# Fitting a minibinder to a ChrR-like cupin domain

The binder covers a patch of beta strands on a ChrR-like cupin domain-containing protein, along with a loop early in the target's chain and its C-terminal stretch. It is a 94-residue minibinder that meets this surface with helix 3, helix 4 and a short tail. Every structure and binding outcome here is a model's prediction, not a measurement.

Target sequence: MNPQPATPRFSCADAQALPWTPSACASGVQIKNLGKANGRAMQLVRFEPGTVFPNHLHTGPEFIYMLEGEAVQNGQRLLPGWVGIAEAGTVENGFRSDTGCVFLLTYDVAQRFC

Starting binder: SFREELKEALQRVIDELEQAKNADEKLYDELVSLEERLFGEEGMSPEKMAKLISRIQERIEELLEGISEEDRRRVEKALLEFKEVLIDHGFKPN

Co-folded model of the target and the binder:
């Protein structure tokens, strides 16, 4: 069985028109898939007020950009415009949002999920 | 449905691992056991399902370490497709 290689494509979308979907990973978390290509992915993530994300090991790099609201990640307060960078091998301890927030997340598809 | 898509994608990973030379037999049996738990239990909570899926990913990664580069490429292609099903259905990287 020899699947044909996909033809490279250019695509775009209006993120405001894409749906929010409850995350399987944690209560109070929703995701919006923005796109995937060549082993990389981009999502918006929304935490409802009071959300605490489960502690976990990052098996690949993760980059976040805070868009709305605020959160605390590993003791660091992230306000709109702040970035968070987790290298592979770091442990997430204490990622939460009392007020709720929305951030952009990029990551490698080869990473471990939930 | 999500369940059908996930089962089909995981089965492709398992099939590629079955064909791989030198795959760790004990880890392979553990992977198959996890698959049976994931799809054999009705009414599984989202939290329990997510934990099983995380363990499944870990076992596949461990199995990849012991096989040839050619076999690894085939398994990794199937694994990528499995992870894309997870992404499409609300999974977030850990």
């Amino acid at each position: 069985m020899n699947p044909q290689p996909a033809t490279p494509r250019f695509s775009c979308a209006d993120a405001q028109a894409l749906p929010w979907t409850p995350s399987a990973c944690a209560s109070g978390v929703q995701i919006k898939n923005l796109g995937k290509a060549n082993g990389r992915a981009m999502q918006l993530v929304r935490f409802e007020p009071g959300t605490v994300f489960p502690n976990h090991l990052h098996t690949g790099p993760e980059f976040i950009y805070m868009l709305e609201g605020e959160a605390v990640q590993n003791g660091q307060r992230l306000l709109p415009g702040w970035v968070g960078i987790a290298e592979a091998g770091t442990v997430e301890n204490g990622f939460r949002s009392d007020t709720g927030c929305v951030f952009l997340l990029t990551y490698d598809v080869a990473q471990r999920f939930c | 449905s999500f369940r059908e898509e996930l089962k089909e994608a995981l089965q492709r990973v398992i099939d590629e691992l079955e064909q791989a030379k030198n795959a760790d037999e004990k880890l392979y049996d553990e992977l198959v056991s996890l698959e049976e738990r994931l799809f054999g239990e009705e009414g599984m909570s989202p939290e329990k399902m997510a934990k099983l899926i995380s363990r499944i990913q870990e076992r596949i990664e461990e199995l990849l370490e012991g096989i040839s580069e050619e076999d690894r490429r085939r398994v990794e292609k199937a694994l990528l497709e499995f992870k894309e099903v997870l992404i499409d259905h609300g999974f977030k990287p850990n």

Each trial makes one or two swaps in the parent, meaning the best design so far, and is judged against it.

## Where the binder meets Lys36 and the target's C-terminus

The first trial changes aspartate 88 to tyrosine on helix 4, where Asp88 forms a salt bridge with the target's Lys36. The swap likely disfavors complex formation, and the model cannot place the variant reliably. Tyrosine has no charge to offer the lysine and needs more room, either of which could be responsible.

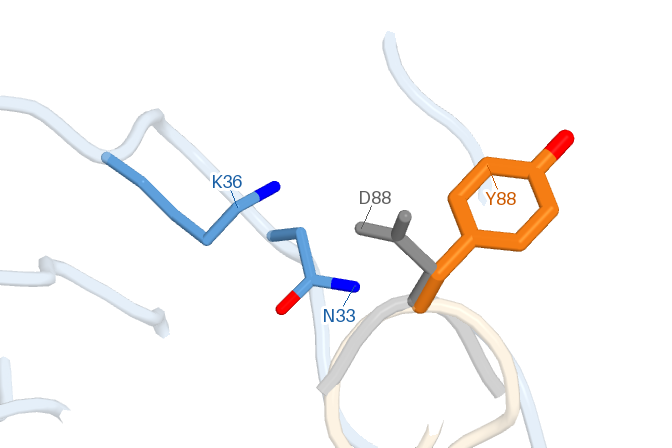
Aspartate 88 to tyrosine near the target's Asn33 and Lys36, with the variant laid onto the earlier pose (old side chain gray, new one orange, target blue). In every panel, a dashed line is a polar contact in that particular model; the text goes by what most predictions agree on, which may be fewer bonds.

Next come lysine 83 to arginine and glycine 90 to proline. Lys83 lies along the target's Val109, Ala110, Gln111 and Phe113, while Gly90, in the tail, hydrogen-bonds through its backbone to the target's Ser23 and Ala24. Given these swaps, the model would expect diminished binding, and again it settles on no trustworthy pose. Proline lacks a backbone NH and restricts the chain, but the arginine could also be at fault.

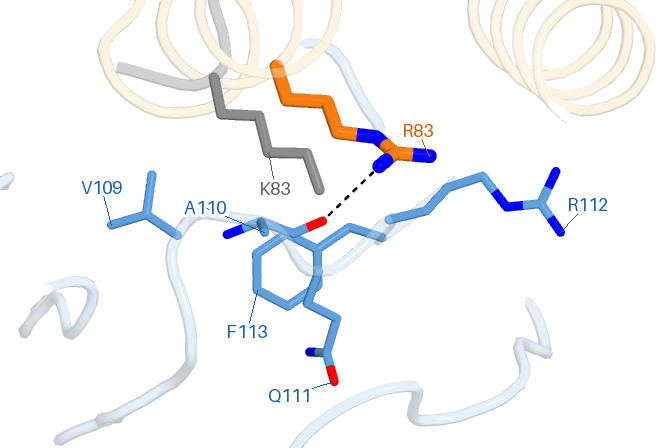
Lysine 83 to arginine beside target residues Val109 through Phe113.

On helix 3, the binder is altered by alanine 50 to valine and glutamate 58 to isoleucine. Ala50 just grazes the target's Ala24 and Cys114, and Glu58 rests against its Arg112. The predicted grip stays about as it was. Val50 reaches the target's Cys25 and Cys114, and Ile58 still meets Arg112, but lost backbone hydrogen bonds at the binder's Ile87 and Gly90 may offset the added packing.

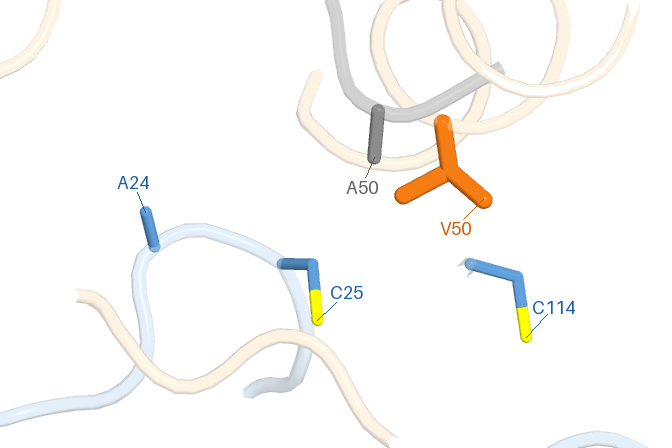
Alanine 50 to valine with the target's Ala24, Cys25 and Cys114.

Another trial pairs glutamate 61 to lysine with phenylalanine 91 to isoleucine. Glu61 forms a salt bridge with the target's Arg112, and Phe91 touches its Ala24 and Cys114. The pair leaves an about equally good binder in the prediction. Lys61 finds no lasting partner, while Ile91 sits against the target's Ala24 and Cys25. The salt bridge looks dispensable, unless new contacts around those residues compensate.

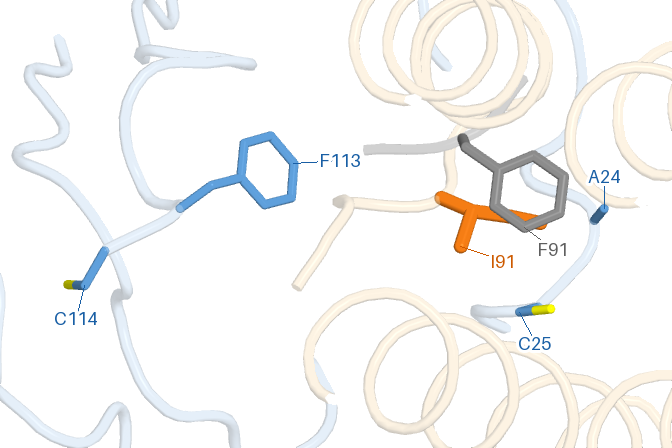
Phenylalanine 91 to isoleucine among the target's Ala24, Cys25, Phe113 and Cys114.

Lysine 83 to asparagine replaces a long side chain that hydrogen-bonds to the target backbone at Ala110 and Gln111. This likely favors complex formation, and the variant becomes the parent. Asn83 bonds to the backbone of the target's Val109 and Gln111 and stays against Phe113. A short amide can both donate and accept hydrogen bonds, and probably does so with less flexibility to give up.

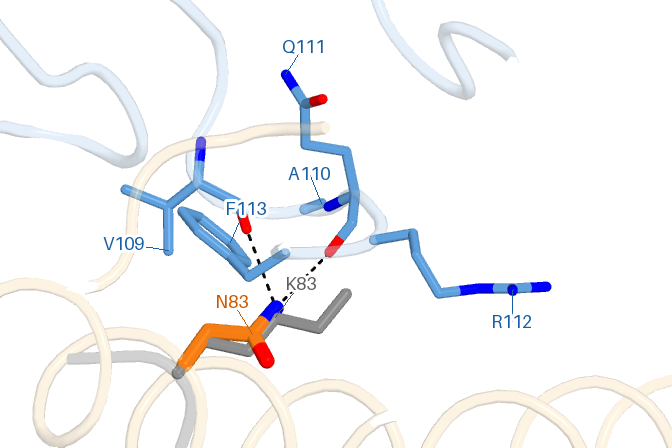
Lysine 83 to asparagine beside target residues Val109 through Phe113.

## The tail and helix 4

Lysine 92 to leucine changes a tail residue surrounded by the target's Ile31, Val45, Phe53 and Leu105. Here the model would expect essentially unaltered binding. Leu92 trades Leu105 for the target's Val29 and keeps its backbone bond to Cys114. Leucine ought to suit these nonpolar neighbors, but the binder's Ile87 and Phe91 each lose a contact, perhaps cancelling the benefit.

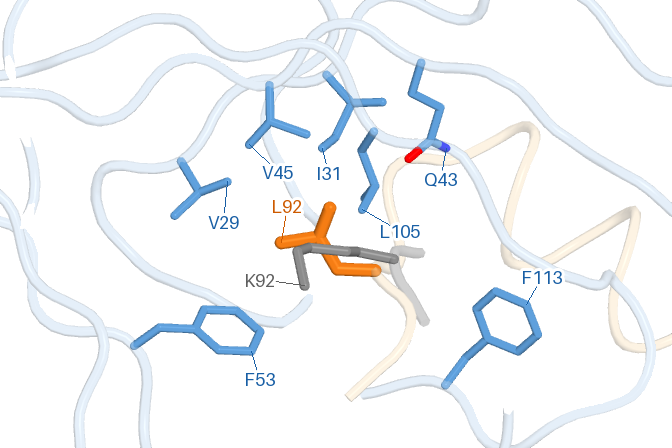
Lysine 92 to leucine near the target's Val29, Ile31, Val45, Phe53 and Leu105.

Helix 4 is altered by leucine 80 to phenylalanine and leucine 86 to methionine. Leu80 touches the target's Val109 and Ala110, while Leu86 only brushes its Phe113. The modelled grip tightens, and both swaps carry forward. Phe80 spans the target's Gly39 and Val109, and Met86 settles against Phe113. A flat ring can lie close to a glycine, and methionine can mold itself to an aromatic face, so either may contribute.

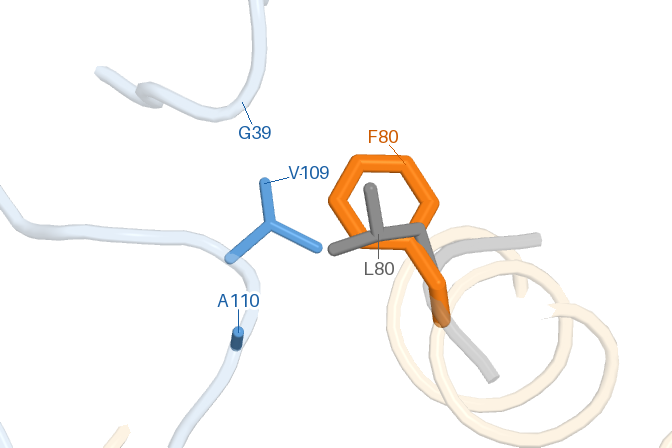
Leucine 80 to phenylalanine with the target's Gly39, Val109 and Ala110.

Proline 93 to valine replaces a tail residue nestled among the target's Glu62, Leu105, Tyr107, Gln111 and Phe113. It leaves a weaker binder in the prediction. Val93 holds no consistent contact, and the binder's Asn83 loses its bond to the target's Gln111. Since valine is similar in size, proline's ring shape and constrained backbone are probably what count.

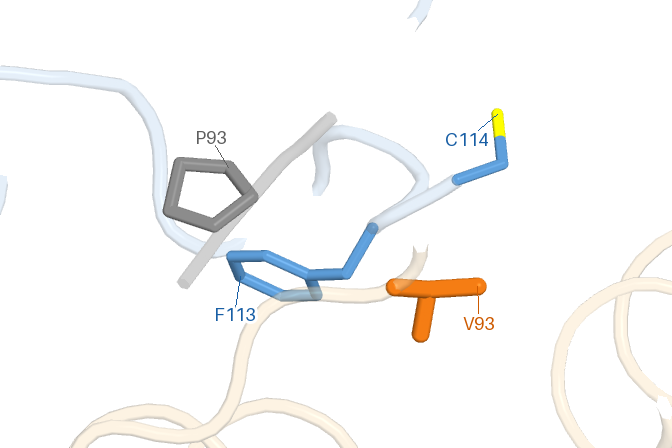
Proline 93 to valine near the target's Phe113 and Cys114, with the old binder laid onto the new pose.

Lysine 92 to isoleucine revisits the side chain lying among the target's Ile31, Val45, Phe53 and Leu105. It likely favors complex formation and joins the parent. Of those neighbors Ile92 retains only Phe53, along with its backbone bond to Cys114, so its own contacts do not explain the gain. Leucine made no difference in an earlier parent, which suggests that branching near the backbone matters more than hydrophobicity alone.

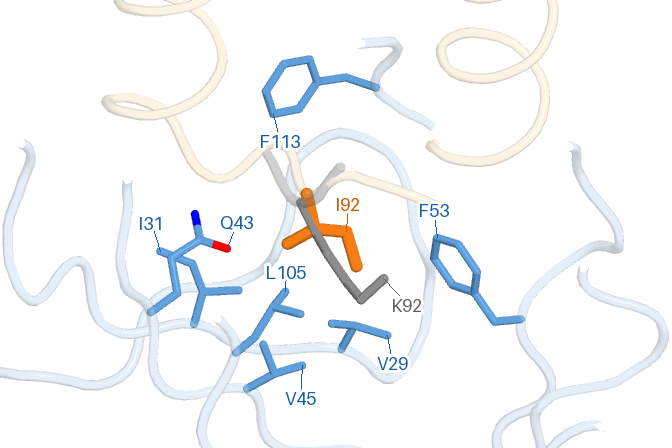
Lysine 92 to isoleucine near the target's Val29, Ile31, Val45, Phe53 and Leu105.

Proline 93 to tryptophan puts a double ring into the niche by the target's Glu62, Leu105 and Tyr107. The model would expect greatly diminished binding. Trp93 leaves those residues for the target's His56, keeping Phe113, and helix 3 sheds contacts too. The side chain seems too large for the niche, which may shift the whole binder.

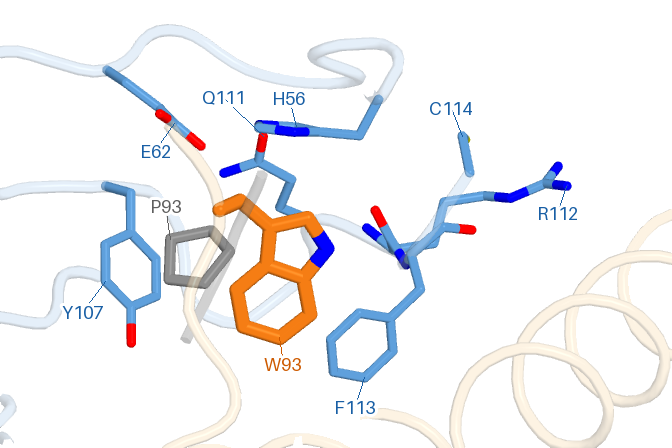
Proline 93 to tryptophan near the target's His56, Glu62, Tyr107 and Phe113.

The binder is next altered by glutamine 57 to tryptophan and proline 93 to tyrosine. Gln57 lies against the target's Arg112 and hydrogen-bonds to the backbone of Phe113, while Pro93 occupies its niche. The predicted grip loosens sharply. Trp57 keeps the packing without the hydrogen bond, and Tyr93 loses the target's Glu62 and Leu105. The tyrosine may misfit as tryptophan did, though the two swaps cannot be separated.

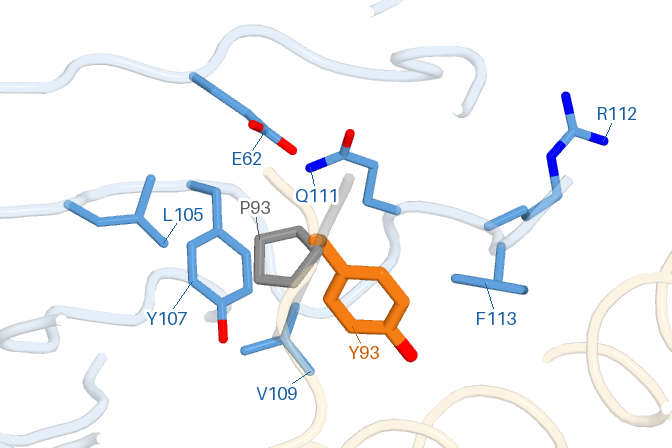
Proline 93 to tyrosine near the target's Glu62, Leu105, Tyr107 and Phe113.

## Along the target's Val109 to Cys114

Serine 54 to leucine arrives with phenylalanine 80 to leucine. Ser54 skims the target's Arg112 and Cys114, and Phe80 covers its Gly39 and Val109. Together the swaps leave a much weaker binder, by the model's estimate. Leu54 presses against Cys114, and Leu80 exchanges Gly39 for Ala110. Crowding at position 54 or loss of the ring at 80 could each explain it.

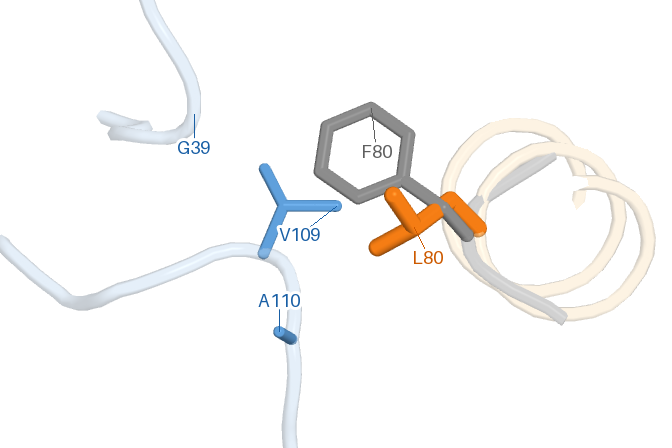
Phenylalanine 80 to leucine with the target's Gly39, Val109 and Ala110.

Glutamine 57 to asparagine shortens the side chain lying against the target's Arg112 and Phe113. This likely disfavors complex formation. Asn57 keeps the hydrogen bond to Phe113's backbone but no longer packs against that residue, and the binder's Ile92 loses its bond to the target's Cys114. Glutamine's extra carbon apparently lets it bond and pack at once.

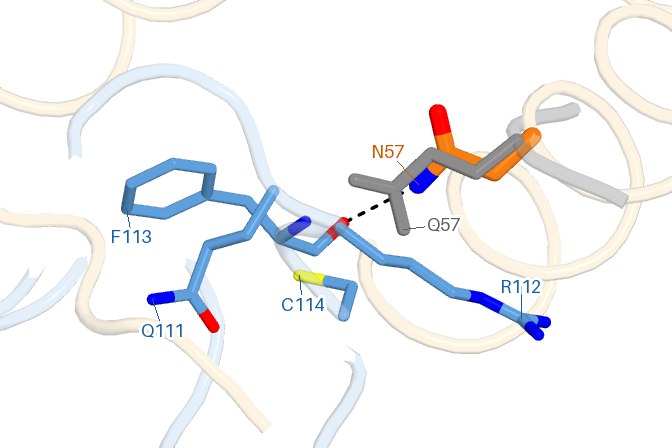
Glutamine 57 to asparagine beside target residues Gln111 through Cys114.

Proline 93 to arginine brings a positive charge to a residue that touches the target's Glu62, Leu105 and Tyr107. The model would expect far poorer binding. Arg93 forms no salt bridge with Glu62, lying instead along the target's Gln111 to Phe113 and hydrogen-bonding to His56 and Gln111. Like the other replacements, it seems unable to reproduce proline's compact fit.

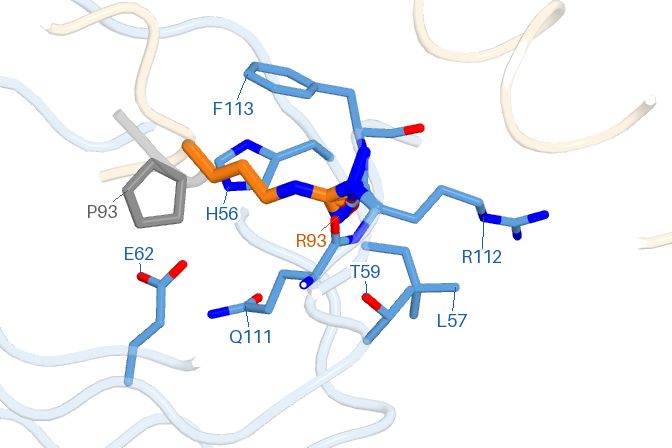
Proline 93 to arginine near the target's His56, Glu62, Gln111, Arg112 and Phe113.

Helix 4 is altered by phenylalanine 80 to tryptophan and glutamate 84 to glutamine. Phe80 rests on the target's Gly39 and Val109, and Glu84 on its Lys36. The computed grip becomes much looser. Trp80 keeps only Val109, while Gln84 still touches Lys36 but without a complementary charge. Either change might be responsible, although Gly39 contact is missing in both variants that give up Phe80.

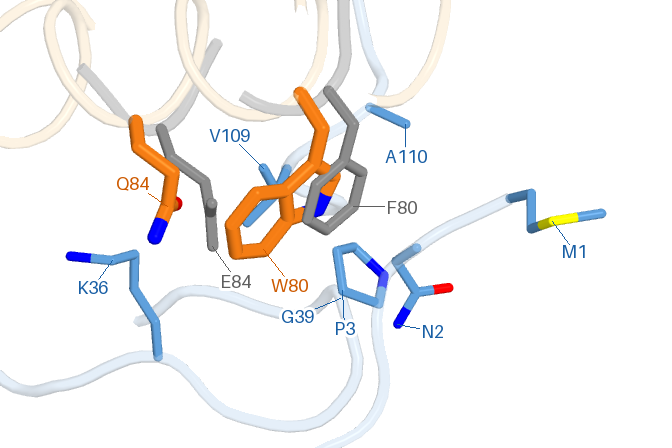
Phenylalanine 80 to tryptophan and glutamate 84 to glutamine near the target's Lys36, Gly39 and Val109.

## Around the target's Ala24 and Arg112

On helix 3, methionine 49 to arginine comes with glutamate 58 to valine. Met49 touches the target's Ala24, and in this parent Glu58 forms a salt bridge with its Arg112. The swaps leave a stronger binder in the prediction, and both are kept. Arg49 adds a hydrogen bond to the backbone of Ala24, while Val58 hardly reaches Arg112. Arginine plausibly suits an exposed loop, where it can reach a backbone carbonyl.

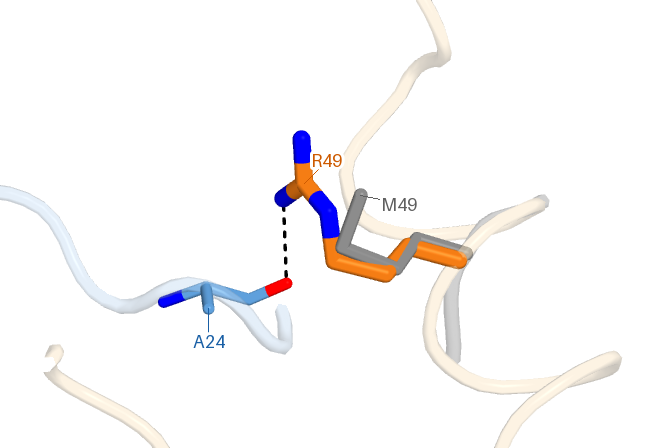
Methionine 49 to arginine beside the target's Ala24.

Arginine 49 to methionine removes that bond to the target's Ala24 while leaving Val58 in place. It likely disfavors complex formation, and strongly. Met49 makes only glancing contact, and the binder's Glu47 and Gly90 lose hydrogen bonds to the same target loop. This isolates Arg49, which appears to steady a wider network.

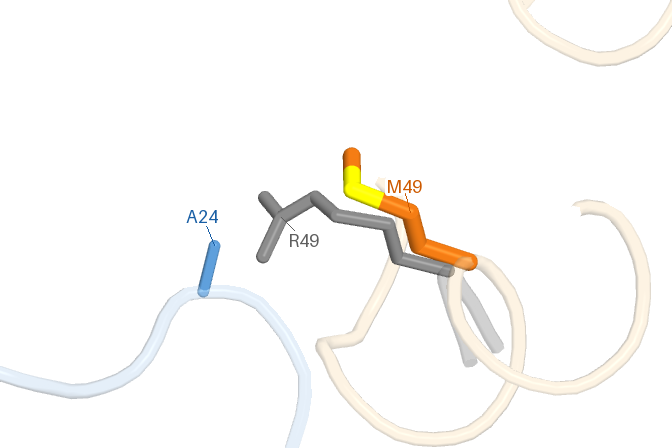
Arginine 49 to methionine beside the target's Ala24.

Histidine 89 to tyrosine changes a helix 4 residue at the fringe of the target's Ala24. The model would expect much the same binding. Tyr89 is equally peripheral, so the target probably has little means of telling the rings apart.

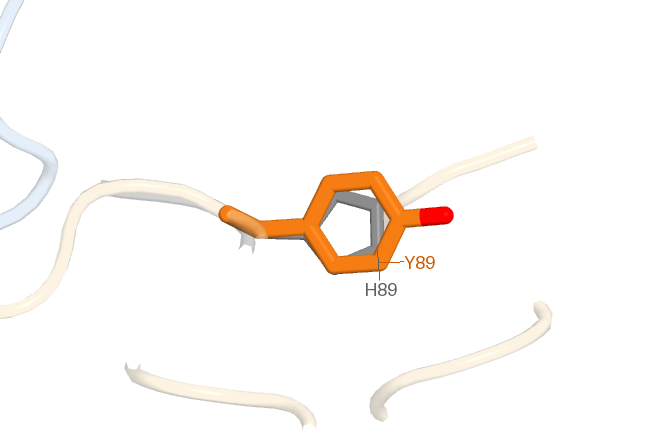
Histidine 89 to tyrosine, with no target residue close enough to be drawn.

The binder is altered by valine 58 to glutamate, where Val58 scarcely meets the target's Arg112. Its predicted grip is kept about as it was, and the parent stands. Glu58 restores the salt bridge, whose benefit may be offset by the cost of stripping water from both charges. This also points to Arg49 as the source of the earlier gain.

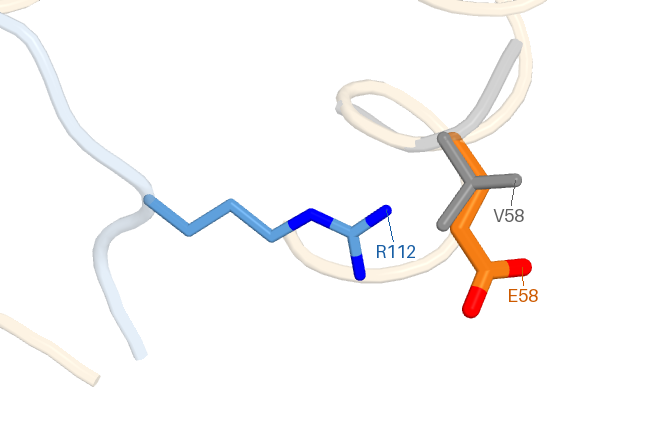
Valine 58 to glutamate beside the target's Arg112.

## What this target wants

The best design overall carries Arg49, Val58, Phe80, Asn83, Met86 and Ile92. It has a confidently modelled interface and is predicted to bind far better than the start.

Final binder: SFREELKEALQRVIDELEQAKNADEKLYDELVSLEERLFGEEGMSPEKRAKLISRIQVRIEELLEGISEEDRRRVEKALFEFNEVMIDHGFIPN

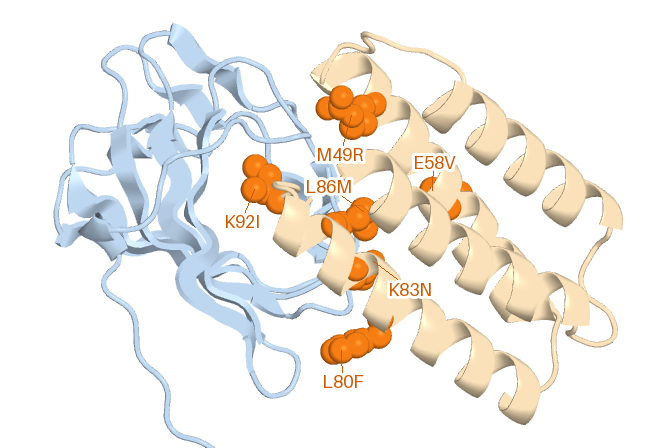
The final complex, with the target pale blue, the binder pale orange and side chains that differ from the start as orange spheres.

The predictions favor binder side chains that hydrogen-bond to the target's loop backbones: arginine at 49 for Ala24, glutamine at 57 for Phe113, and asparagine at 83 for Val109 and Gln111. In the tail they favor isoleucine at 92 and proline at 93. On helix 4 they favor keeping Asp88 opposite the target's Lys36, and Phe80 with Met86, though those two are supported only as a pair.

Binder positions 58 and 89 look tolerant, and salt bridges to the target's Arg112 appear to add little. The predictions argue against replacing Pro93, especially with something large, shortening Gln57, returning Arg49 to methionine, or putting tyrosine at 88. Changes to Phe80 and proline at 90 also deserve caution, although they fared poorly only alongside other swaps.